# Refining a nanobody against a HigA antitoxin

A helical tyrosine, with two phenylalanines nearby, marks a binding site on the HigA family addiction module antitoxin from Aminobacterium sp. MB27-C1. Around this aromatic patch lie acidic side chains, leucines and lysines.

Target sequence: MSNRKEKNMCKIEYDNILAFHPGFYLKELIEDMEITQDEFAKRLDISSKHLSEILSGKASVHEDVAMKLATVLGTSAGLWLNLQAKYNEKCEVIRSDRAELTSPQI

Starting nanobody: DVQLQASGGGSVQAGGSLRLSCVASQNISRFAILGWYRQVPGSQRERVALILDDLPLYAGSVEGRFTISRDNAKNSIYLQMNNLKPEDSAVYYCRAKSDGSYWGQGTQVTVSS

Modelled complex:
């Protein structure tokens, strides 16, 4: 019952805590470019499947993708790594709050 | 509903400065994306500057000249525009996005040669 796999969503909300996966921001930037996700994946030099997983919140942005995003979008790689880290932190807070309400301490 | 009220546009000669303001009717700290876009008639709206979770991101054409900022206590987003050029002339729209996307009504910036 405690197998909490990440849902295929870029946004998670629990008890007034909002967590936005890097895919949320990236989807918006791609939309502004008015190109397809497949074309963006080609420019990024990753598979369309991998990009789709990031945009749906199924895959994290790690250093390799962050550097590719920085090159293609003209950002820093740190921007994407910081967005991922904040998402992970908020998800941990949400998990901890739910465990405190429903799970024994030890 | 979130309402955004943009202001601060006007006419200025090239090389001049303007500061745009956008006041939100709700707490802006809950939005994932805050920013400014601009549109010239007959063209598509283009991104000018965003704040993504407190980190600024600028269009290349304005980098070094424009600065985006926010003041959560005043529910306000700002765009400081320095060294303005005629190609910066446009209607500027502020934006706030989380689940929904909300736009200000626009403020005209006109830069003369």
């Amino acid at each position: 019952m405690s197998n909490r796999k990440e849902k295929n969503m870029c946004k998670i909300e629990y008890d007034n805590i909002l967590a936005f996966h890097p895919g949320f921001y990236l989807k918006e930037l791609i939309e502004d470019m008015e190109i397809t996700q497949d074309e963006f994946a080609k420019r990024l030099d990753i598979s369309s499947k991998h990009l789709s997983e990031i945009l749906s919140g199924k895959a994290s942005v790690h250093e390799d993708v962050a550097m590719k995003l920085a090159t293609v979008l003209g950002t820093s790689a740190g921007l994407w790594l910081n967005l991922q880290a904040k998402y992970n932190e908020k998800c941990e807070v949400i998990r901890s709050d739910r465990a405190e309400l429903t799970s024994p301490q030890i | 509903d979130v309402q955004l009220q943009a202001s601060g546009g006007g006419s200025v000669q090239a090389g001049g400065s303007l500061r745009l303001s956008c006041v939100a009717s709700q707490n802006i700290s809950r939005f994932a994306i805050l920013g400014w876009y601009r549109q010239v008639p007959g063209s598509q709206r283009e991104r000018v500057a965003l704040i993504l979770d407190d980190l600024p991101l600028y269009a290349g054409s304005v980098e070094g000249r424009f600065t985006i900022s926010r003041d959560n206590a005043k529910n306000s987003i700002y765009l400081q525009m320095n060294n303005l050029k005629p190609e910066d002339s446009a209607v500027y729209y502020c934006r706030a996005k989380s689940d929904g996307s909300y736009w200000g009504q626009g403020t005209q910036v006109t830069v003369s040669s």

All structures and outcomes below are predictions from a structural model, plausible but untested by experiment. Residues are numbered sequentially along each chain, without an antibody numbering scheme.

At the start, the nanobody's first binding loop, CDR1, covered the target's Phe20, Phe24 and Tyr25. CDR2 reached target Tyr25, Leu29, Thr75, Leu79 and Lys86, while CDR3 formed salt bridges with target Lys11 and Glu28, and the framework with target Asp32. Each variant was built on the current lead, initially this design, and its mutations were kept only if it fared better.

## 1. Position 33

Valine in place of Ile33 in CDR1 was predicted to diminish binding. Isoleucine had rested against the target's Phe24, Tyr25 and Glu28, whereas valine reached only Tyr25. One carbon shorter, it probably could not span this stretch of helix.

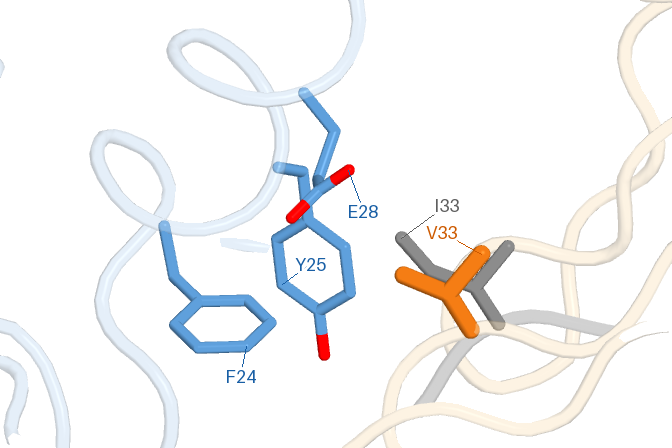
Valine (orange) in place of Ile33 (gray), with target Phe24, Tyr25 and Glu28 (blue). Throughout, dashed lines are the polar contacts of just the one model drawn; some don't hold up in repeat predictions, and the text doesn't count them.

## 2. Position 99

Glutamine in place of Asp99 in CDR3 gave a predicted loss. Aspartate had formed a salt bridge with the target's Lys11, which the neutral amide only grazed. The mutation apparently gave up a charge pair and supplied nothing in return.

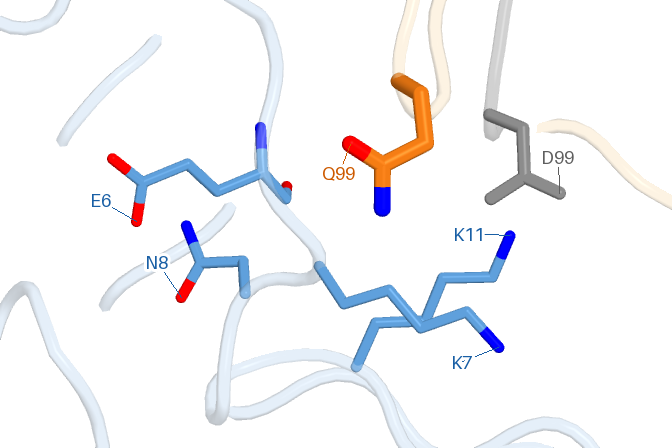
Glutamine in place of Asp99, with target Glu6, Lys7, Asn8 and Lys11.

## 3. Positions 53 and 99

Tyrosines in place of both Asp53 in CDR2 and Asp99 were predicted to diminish binding. Tyr53 lay against target Lys86 and Lys90, hydrogen bonding to the latter, and Tyr99 lay against target Lys11. Both aspartate salt bridges, to target Lys86 and Lys11, were gone, and the rings seemingly did not compensate.

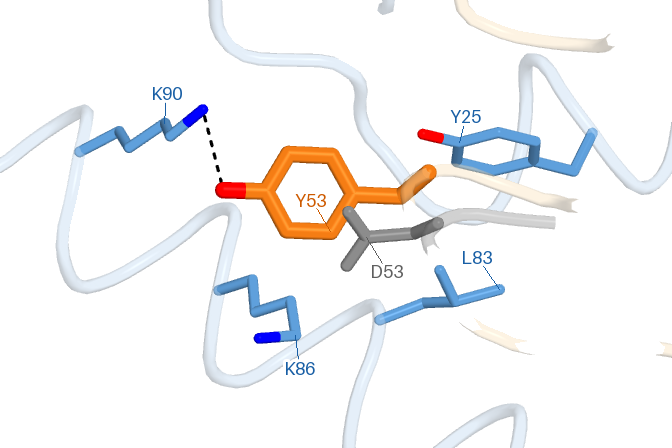
Tyrosine in place of Asp53, with target Tyr25, Leu83, Lys86 and Lys90.

## 4. Position 98

Methionine in place of Ser98 in CDR3 left predicted binding essentially unchanged, so serine stayed. Serine had only brushed target Phe20 and Phe24, while the flexible methionine settled against target Leu18 and Phe20. Extra hydrophobic contact was not enough in itself to improve the design.

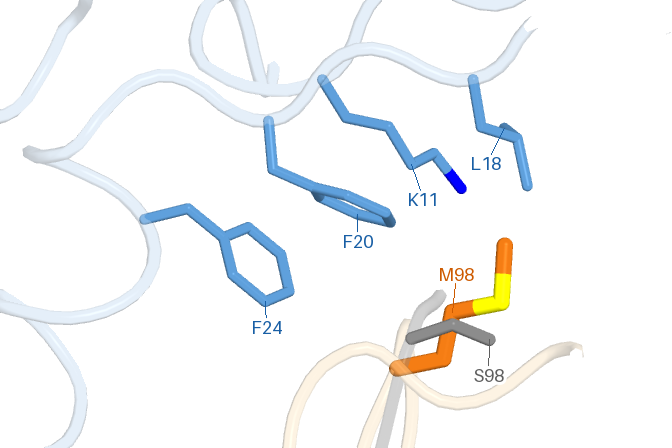
Methionine in place of Ser98, with target Lys11, Leu18, Phe20 and Phe24.

## 5. Positions 32 and 52

Valines in place of Ala32 in CDR1 and Leu52 in CDR2 brought a large predicted loss. Alanine had nestled among target Phe20, Phe24 and Tyr25, and leucine had also touched Tyr25. The variant could not be placed reliably on the target, leaving no new contacts to interpret. Side chains that branch near the backbone may have fitted the aromatic patch poorly.

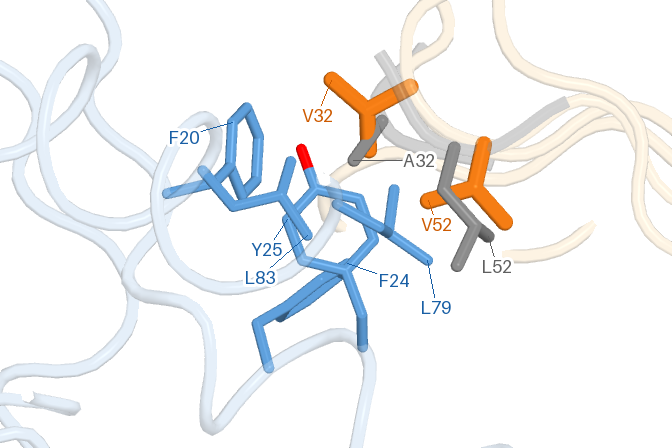
Valines in place of Ala32 and Leu52, with target Phe20, Phe24, Tyr25, Leu79 and Leu83.

## 6. Positions 50 and 98

A variant with valine in place of Leu50 in CDR2 and arginine in place of Ser98 showed a predicted loss. Position 50 gave up its faint contact with target Leu29, and arginine brought a positive charge close to target Lys11. Repulsion was a plausible cause, although neither mutation was tested alone.

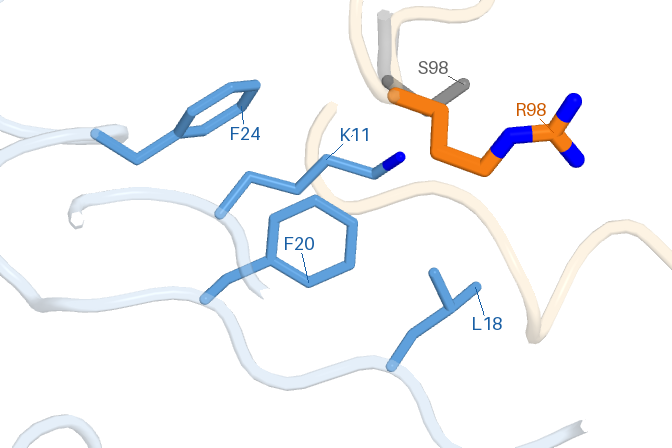
Arginine in place of Ser98, with target Lys11, Leu18, Phe20 and Phe24.

## 7. Position 55

Phenylalanine in place of Leu55 in CDR2 was predicted to boost binding, and this variant became the current lead. Leucine had touched only the target's Leu79, while the ring also covered its Asn82 and Leu83. Broader coverage of this partly hydrophobic surface probably accounted for the gain.

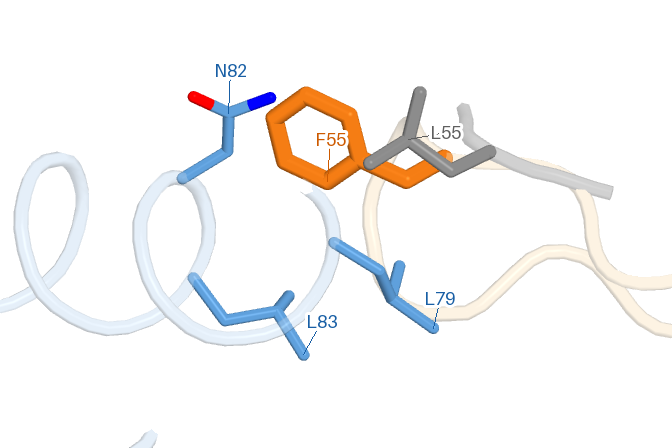
Phenylalanine in place of Leu55, with target Leu79, Asn82 and Leu83.

## 8. Positions 57 and 98

Arginine in place of Leu57 in CDR2, with glutamate in place of Ser98, produced a predicted loss. Glu98 formed a salt bridge with target Lys11, while Arg57 traded packing against target Leu29 and Thr75 for a hydrogen bond to the backbone of target Leu73.

Among other shifts, the nanobody's Arg30 approached the like-charged target Lys11, its Tyr37 lost a hydrogen bond to target Asp32, and its Phe55 left target Asn82 and Leu83. These costs may have outweighed the new polar contacts.

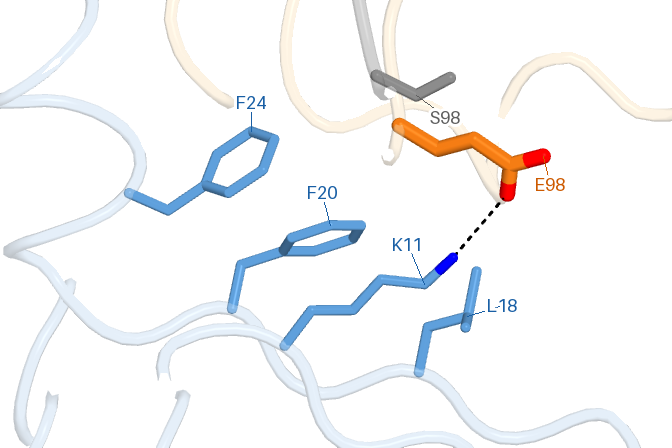
Glutamate in place of Ser98, with target Lys11, Leu18, Phe20 and Phe24.

## 9. Positions 32 and 99

Together, methionine in place of Ala32 and tyrosine in place of Asp99 were predicted to diminish binding. Methionine met the same target aromatics as alanine, so its bulk reached no new partner. Tyrosine replaced the salt bridge to target Lys11 with a hydrogen bond and packing. Crowding, the lost charge pair or both could have been responsible.

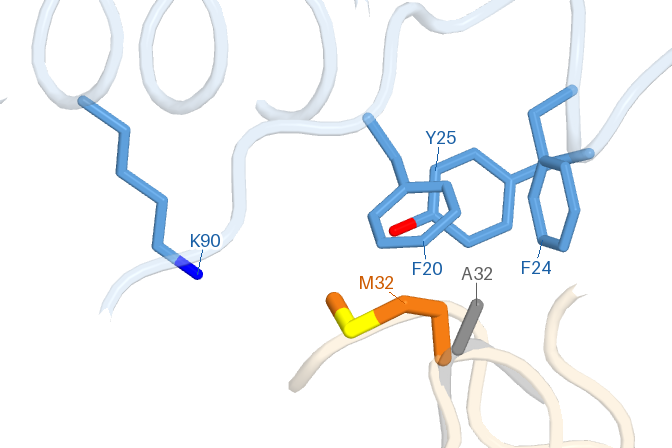
Methionine in place of Ala32, with target Phe20, Phe24, Tyr25 and Lys90.

## 10. Positions 55 and 98

Valine in place of Phe55 and glycine in place of Ser98 yielded a predicted gain, and both entered the current lead. Valine kept only the contact with target Leu79, but glycine made a backbone hydrogen bond to target Lys11, and framework Tyr37 gained a hydrogen bond to target Glu28.

Meanwhile, the nanobody's Asp54 lost a salt bridge to target Lys86, its Lys97 lost packing against target Glu28, and its Asp99 neared the like-charged target Glu13. Glycine's flexibility may have let CDR3 settle more favorably, but its contribution was not isolated.

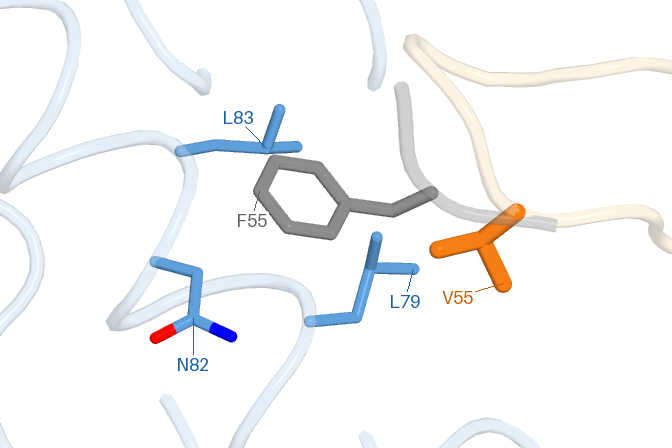
Valine in place of Phe55, with target Leu79, Asn82 and Leu83.

## 11. Position 57

Glycine in place of Leu57 was predicted to diminish binding sharply. Leucine had leaned on target Leu29 and Thr75. Without it the nanobody adopted a different orientation, in which glycine merely skimmed target Ser76 and Leu79. This suggested that the leucine helped to hold the nanobody in position.

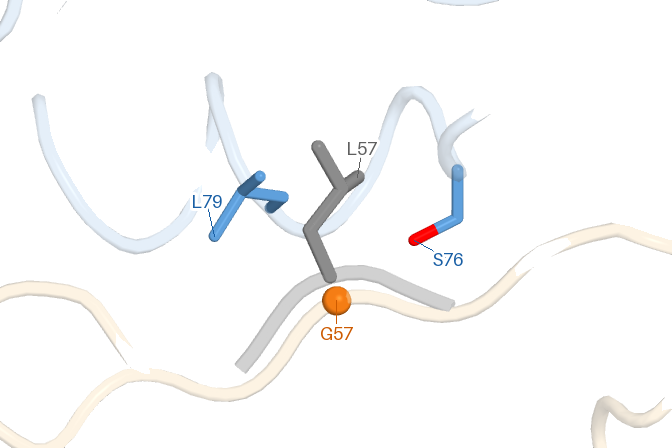
Glycine in place of Leu57, with the previous nanobody overlaid on the new pose near target Ser76 and Leu79.

## 12. Positions 97 and 98

Leucine in place of Lys97 and tryptophan in place of Gly98, both in CDR3, led to a large predicted loss. Leucine touched target Phe24 and Glu28 but could not reproduce lysine's salt bridge to the latter. Tryptophan lay against target Leu18 and Phe20, without glycine's hydrogen bond to target Lys11.

The nanobody shifted, its Arg30 leaving target Glu13 and Leu18 and its Ile33 leaving target Phe24. Lost charge and added bulk may both have contributed.

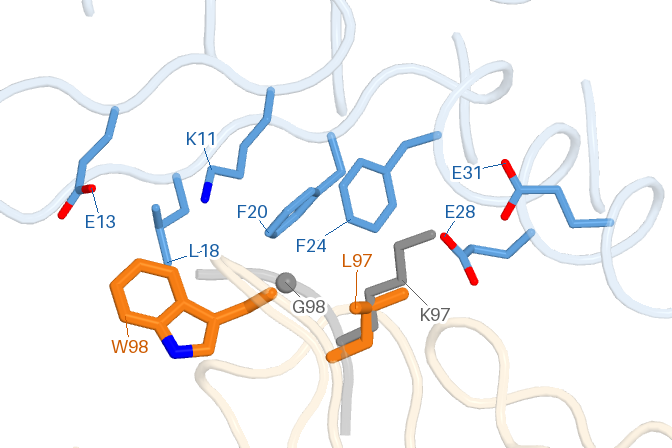
Leucine in place of Lys97 and tryptophan in place of Gly98, with target residues including Leu18, Phe20, Phe24 and Glu28.

## 13. Positions 95 and 99

Lysine in place of Arg95 in CDR3 and leucine in place of Asp99 were predicted to boost binding, and both joined the current lead. Lysine preserved the salt bridge with target Glu28. Leucine exchanged the salt bridge to target Lys11 for a backbone hydrogen bond and rested against target Glu13 and Leu18.

It also removed a negative charge beside that glutamate. Unlike the earlier glutamine, leucine seemed to repay the lost charge pair with other contacts, though Lys95 may have shared the credit.

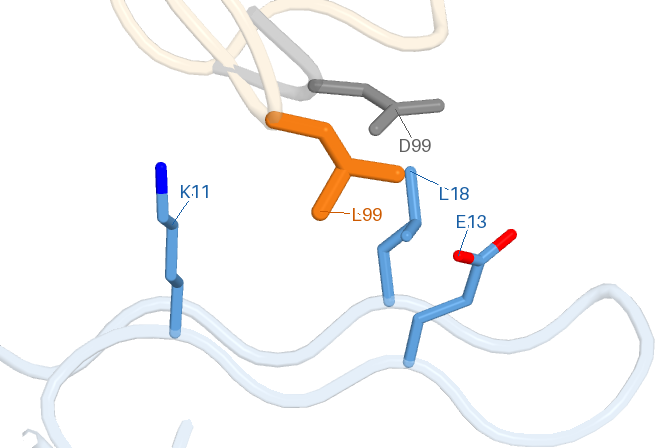
Leucine in place of Asp99, with target Lys11, Glu13 and Leu18.

## 14. Positions 30 and 98

With tyrosine in place of Arg30 in CDR1 and threonine in place of Gly98, the result was a predicted loss. Arginine had paired with target Glu13 and lain along target Leu18, whereas tyrosine only grazed the leucine. Threonine, like glycine in the current lead, made only glancing contacts. The missing salt bridge offered one explanation, and a less flexible CDR3 another.

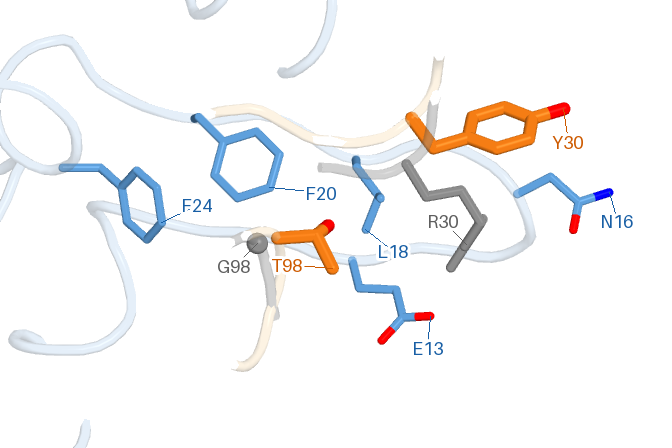
Tyrosine in place of Arg30 and threonine in place of Gly98, with target Glu13, Asn16, Leu18, Phe20 and Phe24.

## 15. Positions 30 and 33

Tyrosine in place of Arg30, now with glutamine in place of Ile33, was predicted to diminish binding greatly. The salt bridge to target Glu13 again disappeared. Glutamine retained target Tyr25 and Glu28 but lost Phe24, and CDR2 gave up some packing against target Tyr25 and Leu29. A polar amide probably suited the aromatic patch poorly, adding to any cost at position 30.

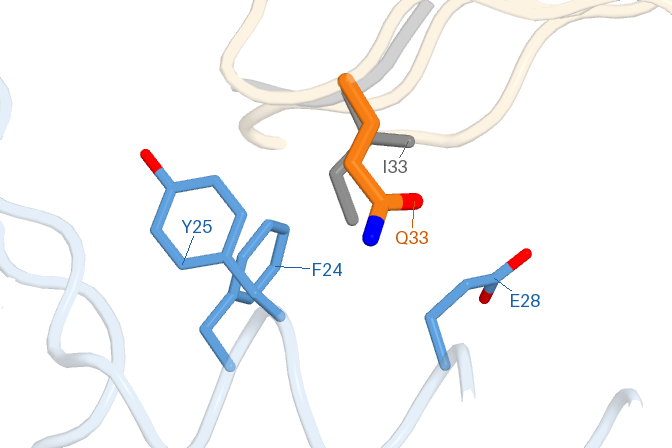
Glutamine in place of Ile33, with target Phe24, Tyr25 and Glu28.

## 16. Positions 98 and 99

Valine in place of Gly98 and isoleucine in place of Leu99 caused a large predicted loss. Valine met target Phe20. Isoleucine touched target Lys11 but lacked leucine's backbone hydrogen bond and its contacts with target Glu13 and Leu18, from which the nanobody's Arg30 also detached. Adjacent side chains branching near the backbone may have restricted the loop's shape.

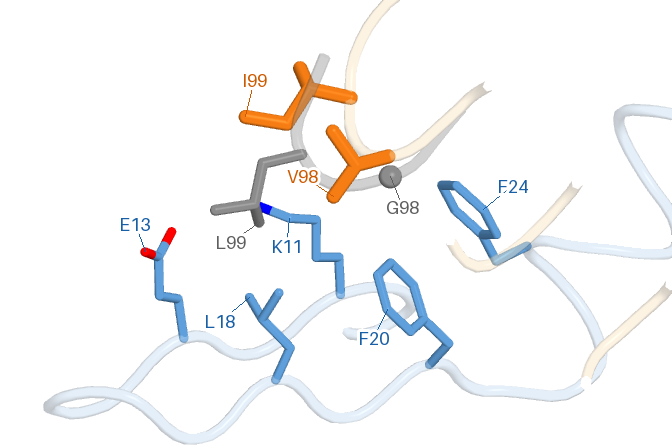
Valine in place of Gly98 and isoleucine in place of Leu99, with target Lys11, Glu13, Leu18, Phe20 and Phe24.

## 17. Positions 32 and 57

Glutamate in place of Ala32, combined with phenylalanine in place of Leu57, was predicted to diminish binding severely. Glutamate stayed among the target's aromatics and hydrogen bonded to its Tyr25, while phenylalanine kept target Leu29 and added Thr75.

These local contacts did not explain the outcome. Burying a charge among rings may have been costly, and farther away the nanobody's Arg30 and Leu99 both lost their hold on target Glu13.

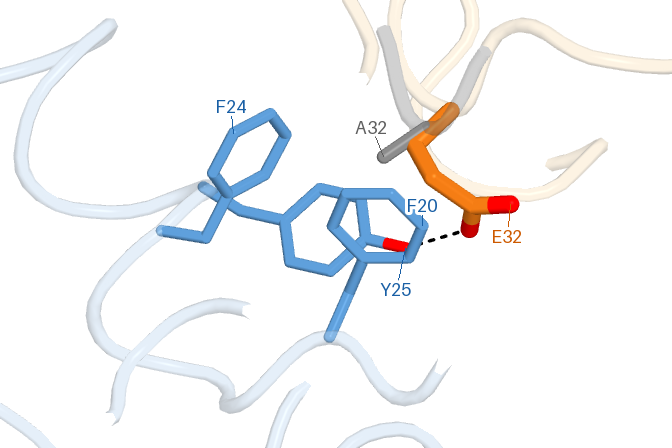
Glutamate in place of Ala32, with target Phe20, Phe24 and Tyr25.

## 18. Position 98

Tyrosine in place of Gly98 resulted in a large predicted loss. Where glycine had made little contact, the ring pressed against target Lys11, Leu18 and Phe20 and hydrogen bonded to target Glu13.

Some contacts appeared elsewhere too, but the nanobody's Arg30 came off target Leu18, its Tyr37 lost the hydrogen bond to target Glu28, and its Arg47 lost packing against target Asp32. Accommodating the rigid ring probably disturbed the wider interface.

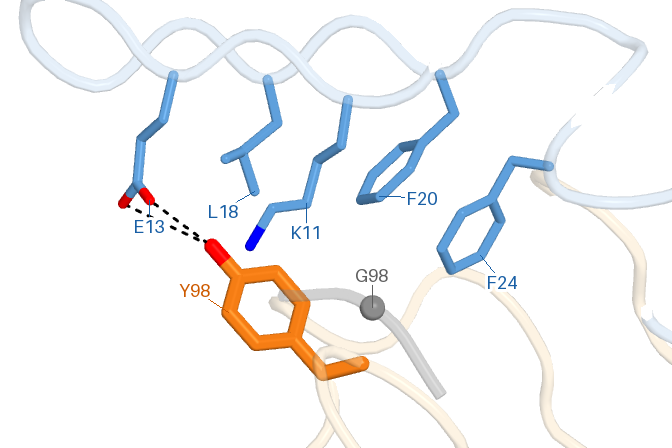
Tyrosine in place of Gly98, with target Lys11, Glu13, Leu18, Phe20 and Phe24.

## 19. Positions 30 and 33

Isoleucine in place of Arg30 and leucine in place of Ile33 gave a predicted loss. Ile30 could not pair with target Glu13 and only brushed target Leu18 and Phe20. Leu33 kept target Glu28 but lost Phe24 and Tyr25. Because leucine and isoleucine are isomers, shape appeared to govern that packing, although either mutation could have driven the outcome.

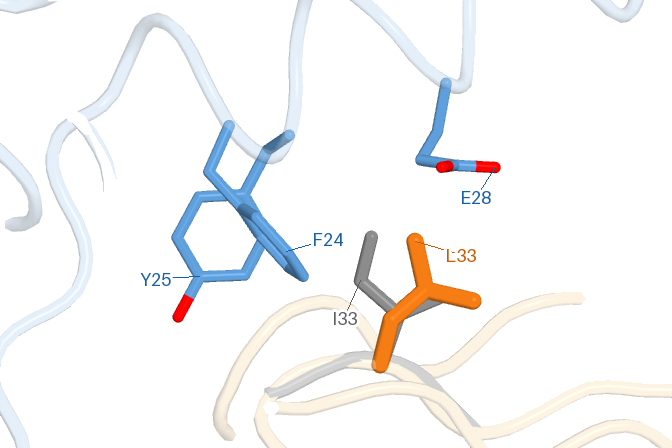
Leucine in place of Ile33, with target Phe24, Tyr25 and Glu28.

## The resulting nanobody

The best design was variant 13, a large predicted gain over the start. It carried valine in place of Leu55, lysine in place of Arg95, glycine in place of Ser98 and leucine in place of Asp99.

Final sequence: DVQLQASGGGSVQAGGSLRLSCVASQNISRFAILGWYRQVPGSQRERVALILDDVPLYAGSVEGRFTISRDNAKNSIYLQMNNLKPEDSAVYYCKAKGLGSYWGQGTQVTVSS

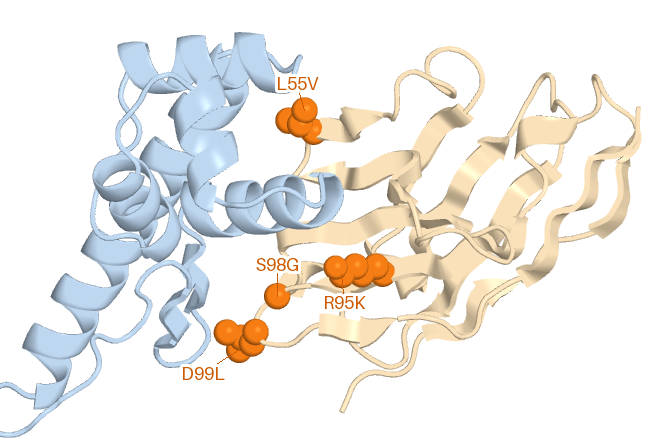
The final complex, with the target in pale blue, the nanobody in pale orange and side chains that differ from the start as orange spheres.

## What this target wants from a binder

At the target's Phe20, Phe24 and Tyr25, the predictions favored closely fitting nonpolar side chains: a small alanine at nanobody position 32 and isoleucine at 33, supported by leucine at 52. They also favored leucine at 57 against target Leu29. Position 55 accepted hydrophobic residues of different sizes against target Leu79.

Around that core, the favored design matched the target's charges. Its Arg30 paired with target Glu13, Lys95 and Lys97 with target Glu28, Arg47 with target Asp32, and Asp53 with target Lys86. Framework Tyr37 added hydrogen bonds to target Glu28 and Asp32. Beside the target's strands, the preferred combination was glycine at 98 and leucine at 99, though each arrived with a second mutation.

The predictions argued most directly against shortening the nanobody's Ile33, removing its Leu57 side chain, or placing tyrosine at 98 or glutamine at 99. Paired mutations also cautioned against bulk or charge at 32 and against giving up the salt bridges at 30, 53 and 97. New contacts were no guarantee of a predicted gain, especially when established ones were lost elsewhere.